Sequence variants of a minibinder against a Saccharopolyspora anti-sigma factor antagonist

The target is an anti-sigma factor antagonist from Saccharopolyspora.

Target sequence: MIVSRSMPTSSTPSDTAPGGGIIAPRTPTDTPAGPRRAGQALTVRVQWPEPGVVVVRIGGEIDTATLPRITEIIRQRLTAAHLHTTILDLTDVGYANSAALDLLMLAYNAAGRREARLLVVPGTGQVRRLLELTGLSALFDQASDVEEALTRAHL

Starting binder sequence: GEEEAVRELLDFQRDMEHKPGEYEQFQPSWRLRKKPNGLYSLTFDIHMKSEPEPPSEEEERIFRDFLRDIPTAQEMWLRLNREAAAN

Predicted structure:
């Protein structure tokens, strides 16, 4: 939903379904029934638990308004020369639209350029739903939580 | 040694510190933690308020200065872990 500041009770979808016509896909089932508070805080955590591993956790909303700032914070962290594993933890993302796919592709491409492994923790919310709806789940190596991802980083 | 490398990084962290309230759009912080295996993890947290107005030019400059200093902190952290591993 690309409705910055709009009340979520609005049925004004910002997504455009391919194939034409008015198609209103179902909203993600994990979306709260009540209106989303305007201006949810964006949180970005960058953690190096050990050399060669970066964990990036994003909280709040991933949309066209927040993506540039998220990218500014994390881009260099995803392309460091010594990196062998990137873990992108999206568990705390409360809203995500196609900008989240842009973020995922940024991380995917950055890892590929460094021949580093990317592990995605989509959580149980809108990012997981987005991956399911777009058919992109198989593109990303996924973990159920960061602890699992860290264990796999050593394999 | 390890103790001196910790002190250098903590002194650098103090130099990167920003006063709360000078930039309302983001509140950066970072922490160094020694793990049970004797090595250190480094964490940066950036909390950004979602405001209807964009940050001022001064807030943007402070934010960019913070981001510019992260590679230096990371290099010091890498050195710290090399020292810790040698012990």
């Amino acid at each position: 939903m690309i409705v910055s500041r709009s009340m979520p009770t609005s049925s004004t979808p910002s997504d455009t379904a391919p194939g034409g016509g008015i198609i209103a896909p179902r909203t993600p089932t994990d979306t709260p029934a009540g209106p989303r508070r305007a201006g949810q805080a964006l949180t970005v955590r960058v953690q190096w638990p050990e050399p060669g591993v970066v964990v990036v956790r994003i909280g709040g909303e991933i949309d066209t308004a927040t993506l540039p700032r998220i990218t500014e914070i994390i881009r260099q962290r995803l392309t460091a020369a010594h990196l062998h594993t990137t873990i992108l933890d999206l568990t705390d993302v409360g809203y995500a639209n196609s900008a989240a796919l842009d973020l995922l592709m940024l991380a995917y491409n950055a890892a590929g350029r460094r021949e580093a492994r990317l592990l995605v923790v989509p959580g149980t919310g809108q990012v997981r739903r987005l991956l399911e709806l777009t058919g992109l789940s198989a593109l990303f190596d996924q973990a159920s939580d960061v602890e699992e991802a860290l264990t796999r980083a050593h394999l | 040694g390890e103790e001196e490398a910790v002190r250098e990084l903590l002194d650098f962290q103090r130099d990167m510190e920003h006063k709360p309230g000078e930039y309302e759009q983001f509140q950066p912080s970072w922490r160094l933690r020694k793990k049970p295996n004797g090595l250190y993890s480094l964490t940066f947290d950036i909390h950004m308020k979602s405001e209807p107005e964009p940050p001022s030019e001064e807030e943007e400059r402070i934010f960019r200065d913070f981001l510019r200093d992260i590679p230096t902190a990371q290099e010091m952290w890498l050195r710290l872990n090399r020292e810790a591993a040698a012990n």

All structures and outcomes here are computed: each verdict rests on the score of a predicted interface, and none on an experiment.

Trial 1. The change S50I replaces a serine in the binder's second strand that lies against target G39 and Q40. It is computed to be favorable, and the variant becomes the parent sequence. I50 forms a backbone hydrogen bond with target Q40 and contacts L42, A65, T66 and R69. The larger, β-branched side chain probably extends the strand pairing while filling space beside the target helix.

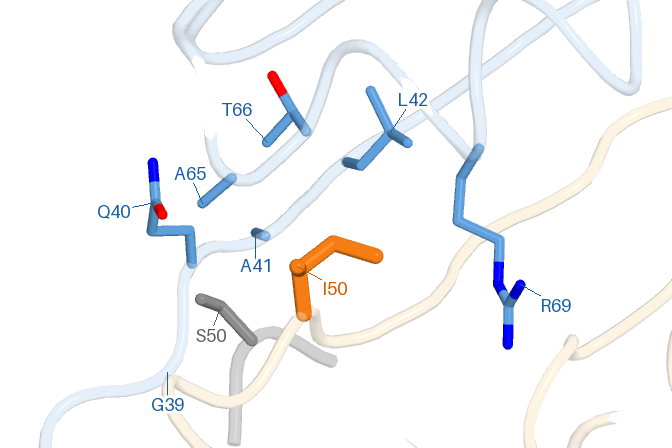
S50I with target G39, Q40, L42, A65, T66 and R69, showing the old side chain in gray, the new one in orange and target residues in blue. In every panel, a dashed line is a polar contact in that particular model; the text counts only contacts that most of the models share.

Trial 2. S41I and P71D are made together. Binder S41, in the second strand, contacts target P49, while P71, in the second helix, only grazes target Q76 and R77. The pair is superior by the score and is carried into the parent sequence. I41 reaches target Q47 as well as P49, and D71 forms a salt bridge with target R77. Wider packing, charge pairing or removal of a helical proline could each contribute.

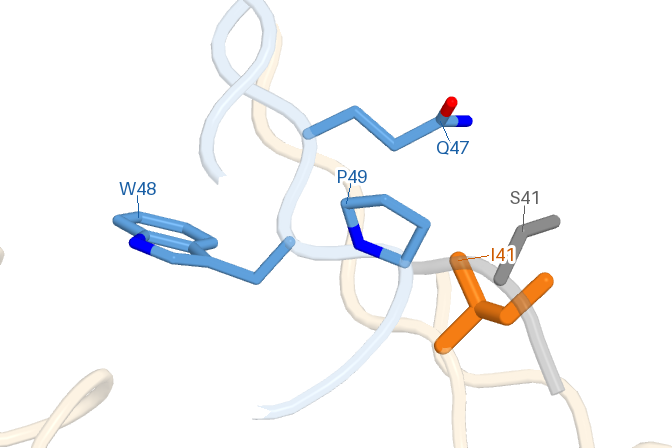
S41I beside target Q47, W48 and P49.

Trial 3. D45K reverses the charge of a binder strand residue that forms a salt bridge with target R45. The score is essentially unchanged. K45 still lies against R45 without the bridge, suggesting that this charge pair contributes little.

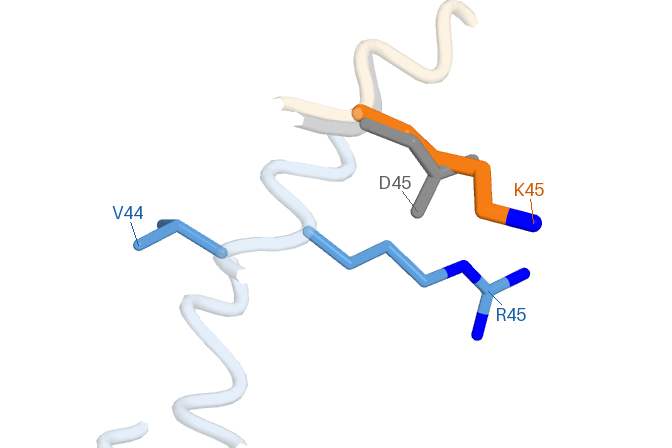
D45K with target V44 and R45.

Trial 4. F63W and D71N alter the binder's second helix, where F63 contacts target R69, E72 and I73, and D71 pairs with target R77. The variant is comparable to the parent sequence. W63 keeps the same partners and adds a hydrogen bond to E72, while N71 touches target Q76 and hydrogen-bonds to R77. Both changes appear to preserve the original roles.

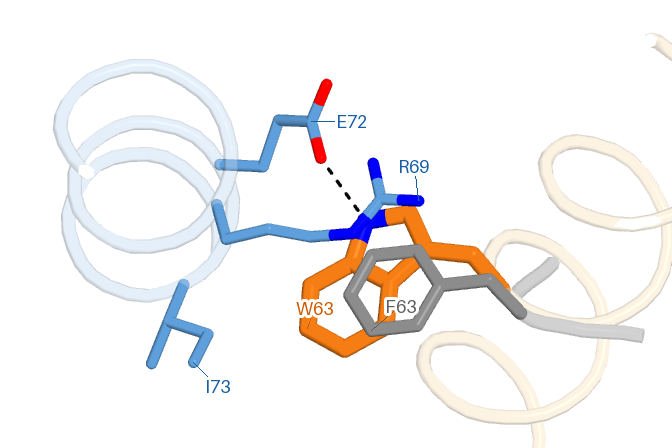
F63W against target R69, E72 and I73.

Trial 5. I41T changes a binder strand residue touching target Q47 and P49, and I70F a helix residue in marginal contact with target W48 and R77. Together they are computed to be neutral. T41 retains only P49, whereas F70 rests against target V46, W48 and R77. A gain may offset a loss, or neither may matter much.

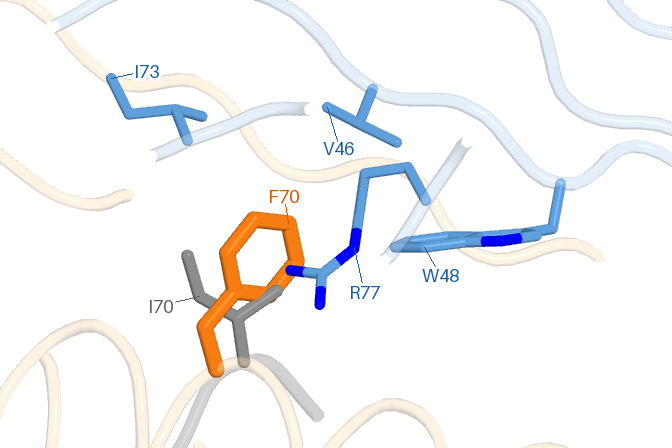
I70F among target V46, W48, I73 and R77.

Trial 6. E51S shortens a binder loop residue that brushes target A38 and G39. The score stays about level. S51 has no stable target contact, and the glutamate probably has little to contribute either.

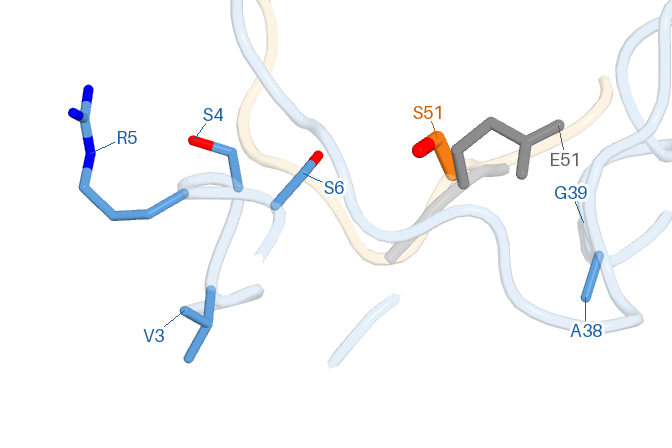
E51S with target R5, S6, A38 and G39.

Trial 7. E53G is combined with Q74E. Binder loop residue E53 has no lasting target contact, while helix residue Q74 lies against target W48 and hydrogen-bonds to R77. The result is on a par with the parent sequence. G53 remains unengaged, and E74 forms a salt bridge with target R77 and hydrogen bonds with W48 and H82. The cost of desolvating a carboxylate may cancel these additions.

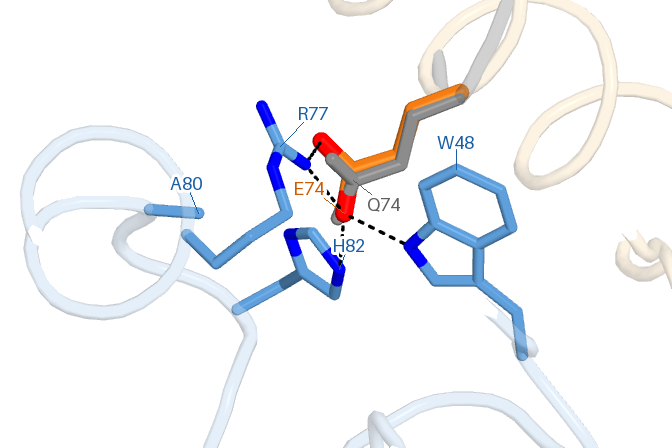
Q74E with target W48, R77, A80 and H82, the old binder overlaid on the new pose.

Trial 8. The same loop change, E53G, accompanies W77Y, at a binder helix position that contacts target W48, E50 and P51. The combination is neutral by the score. Y77 loses P51 but stays against W48 and E50 and hydrogen-bonds to their backbone, so another aromatic ring seems an adequate substitute.

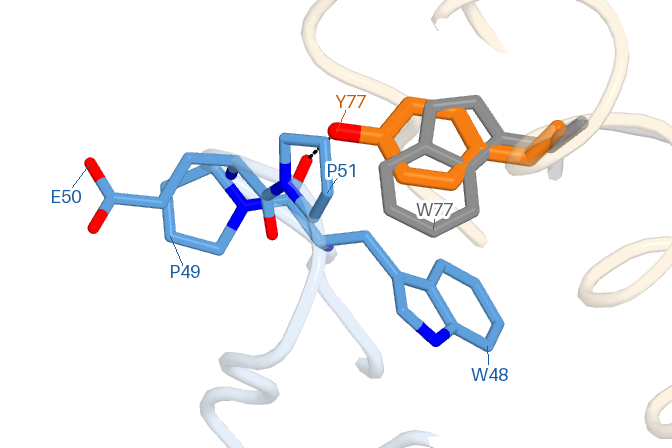
W77Y beside target W48, P49, E50 and P51.

Trial 9. Q74E alone replaces the binder glutamine that touches target W48 and R77. No appreciable difference is computed. E74 again bridges to R77 and hydrogen-bonds to target W48 and H82. These extra polar contacts apparently bring no net benefit, and comparison with trial 7 suggests that E53G has little effect.

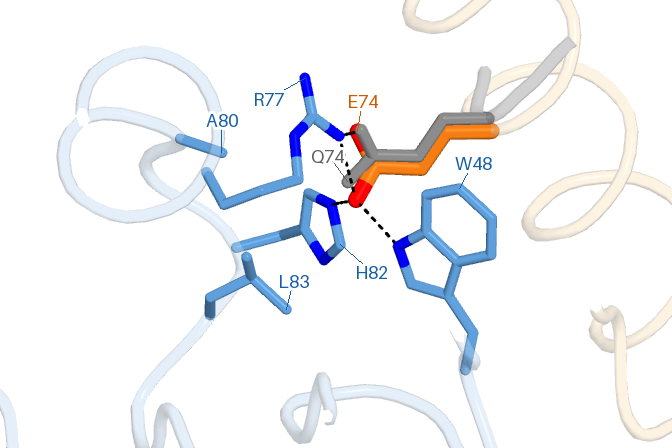
Q74E among target W48, R77, A80, H82 and L83.

Trial 10. Q25S and E53G change two binder loop residues, neither in stable contact with the target. The pair is computed to be unfavorable. The new residues are also unengaged, and although packing shifts elsewhere, including loss of binder W30 from target W48, the contacts offer no clear explanation. Since E53G is tolerated in trials 7 and 8, Q25S or the combination is the likelier cause.

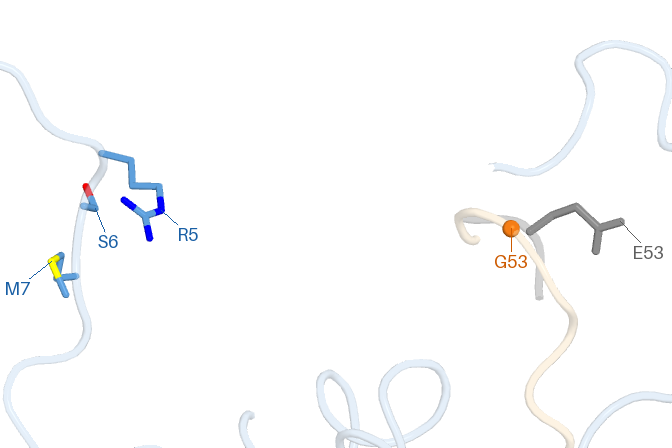
E53G with target R5, S6 and M7.

Trial 11. P54E replaces a binder loop proline that has no consistent target partner. The variant scores much like the parent sequence. E54 finds no partner either, and the loss of a contact between binder I50 and target A65 seems to cost little.

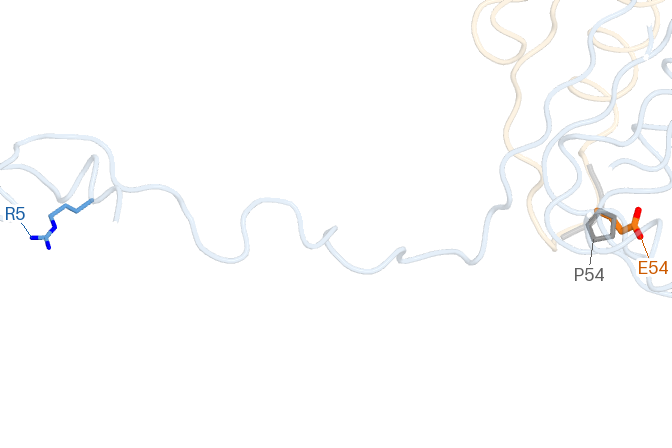
P54E shown with target R5.

Trial 12. E59R and D71T modify the binder's second helix, where E59 skims target R69 and D71 forms the salt bridge with target R77. The computed effect is negligible. R59 makes no persistent contact, while T71 hydrogen-bonds to target Q76 and R77. As in trial 4, a neutral polar side chain appears able to stand in for the aspartate.

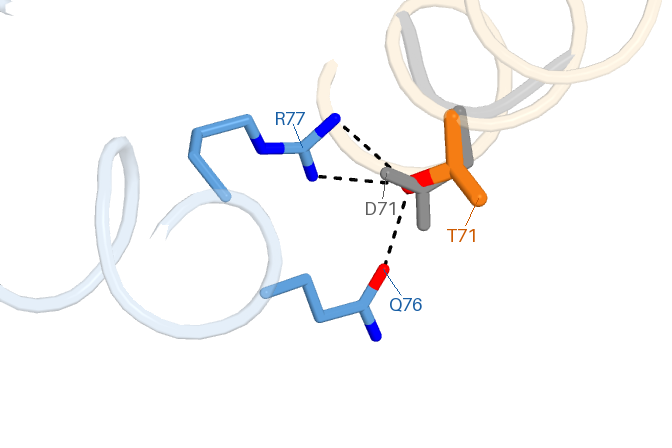
D71T beside target Q76 and R77.

Trial 13. W77D substitutes a small acid for the binder tryptophan that covers target W48, E50 and P51. The variant is inferior by the score. D77 keeps only a glancing contact with W48, and binder W30 also loses its contact there. Given the tolerance of tyrosine, the likely cause is lost aromatic packing, perhaps compounded by a negative charge near target E50.

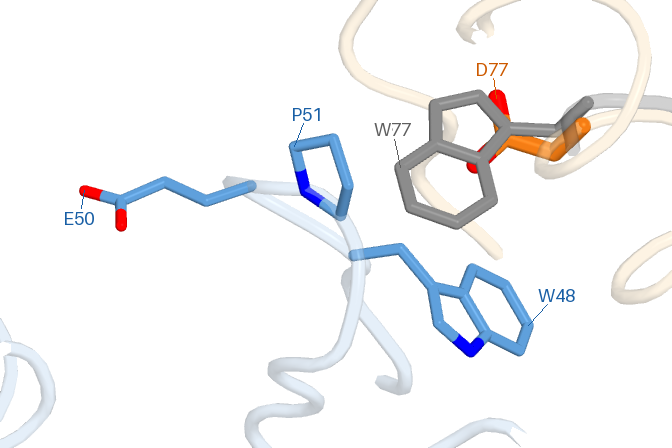
W77D with target W48, E50 and P51.

Trial 14. D45E lengthens the binder aspartate paired with target R45. It is computed to be neutral. E45 lies against target T43 and R45 but forms no salt bridge, supporting the inference from D45K that the bridge is dispensable.

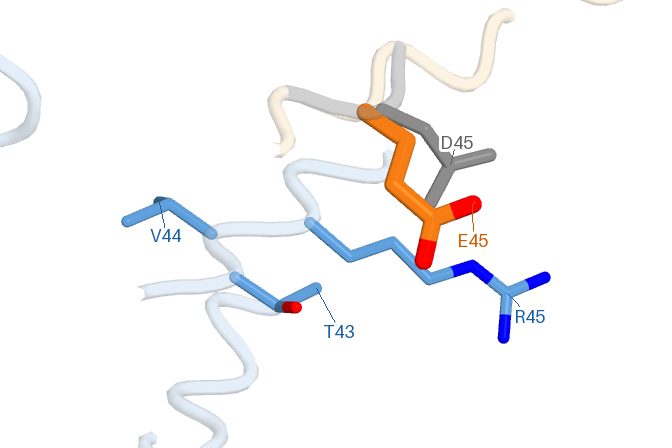
D45E alongside target T43, V44 and R45.

Trial 15. E51K reverses the charge of the binder loop residue that lightly touches target A38 and G39. The score is about that of the parent sequence. K51 only grazes target A65, so the position is probably too peripheral for charge to matter.

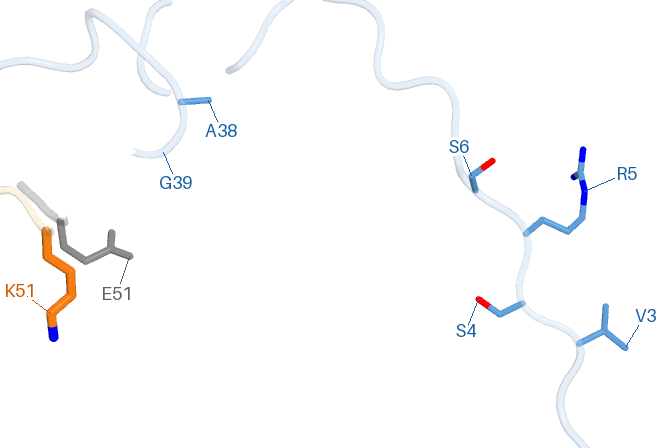
E51K with target R5, S6, A38 and G39.

Trial 16. E51P and W77Y change the binder loop residue near target A38 and G39 and the tryptophan against target W48, E50 and P51. Neither advantage nor penalty is computed. Binder P51 brushes target R37 and G39, while Y77 rests on target W48 and hydrogen-bonds to its backbone. An aromatic contact with W48 may be the main requirement at position 77.

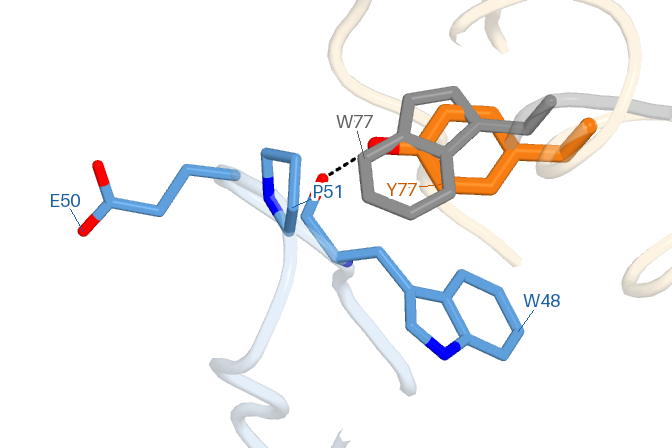
W77Y with target W48, E50 and P51.

Trial 17. Y40V and F63S remove two binder rings: strand residue Y40 is in slight contact with target W48 and P49, and helix residue F63 lies across target R69, E72 and I73. The pair is computed to be strongly unfavorable. V40 remains marginal, S63 scarcely reaches R69 and E72, and binder E60 loses its salt bridge with target R69. Lost packing at position 63 is a plausible cause, consistent with the tolerance of tryptophan, but Y40V could also disturb the binder's fold.

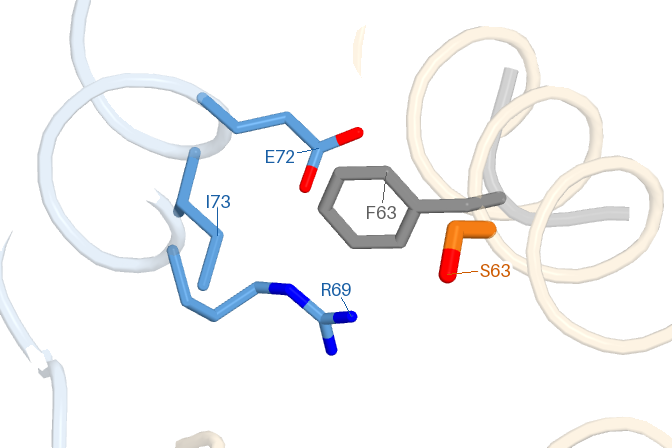
F63S opposite target R69, E72 and I73.

The best design is the parent sequence established in trial 2, carrying S41I, S50I and P71D. It is far superior to the starting binder by the score, and its interface is predicted with confidence.

Final binder sequence: GEEEAVRELLDFQRDMEHKPGEYEQFQPSWRLRKKPNGLYILTFDIHMKIEPEPPSEEEERIFRDFLRDIDTAQEMWLRLNREAAAN

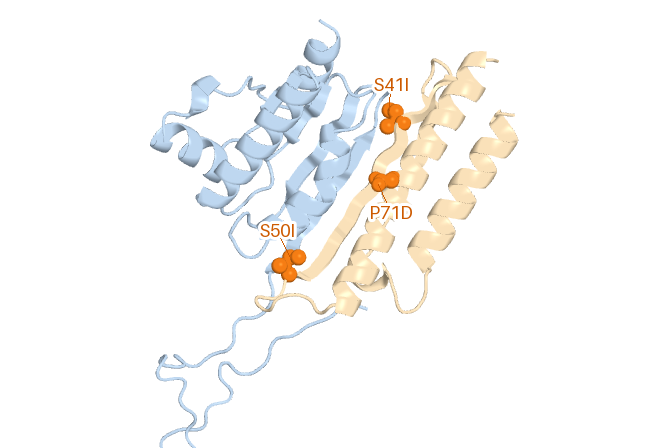
The final complex, with the target in pale blue, the binder in pale orange and side chains that differ from the start as orange spheres.

The predictions favor a binder that pairs a strand with the target's strand and lays a helix alongside. Binder L42, F44, I46, M48 and I50 make backbone hydrogen bonds with target W48, V46, V44, L42 and Q40, respectively. Isoleucine at binder position 50, which also reaches the target helix, is the only individually established gain. I41 and D71 are favorable as a pair, although variants with threonine at 41, or a neutral hydrogen-bonding partner for target R77 at 71, score similarly.

On the binder helix, the predictions favor aromatic side chains: phenylalanine or tryptophan at 63 against target R69, E72 and I73, and tryptophan or tyrosine at 77 against target W48. They disfavor aspartate at 77, the Q25S and E53G pair and, most strongly, joint loss of the rings at 40 and 63. Altering charge at binder positions 45, 51, 54 and 74 brings no predicted gain, even where it adds a salt bridge.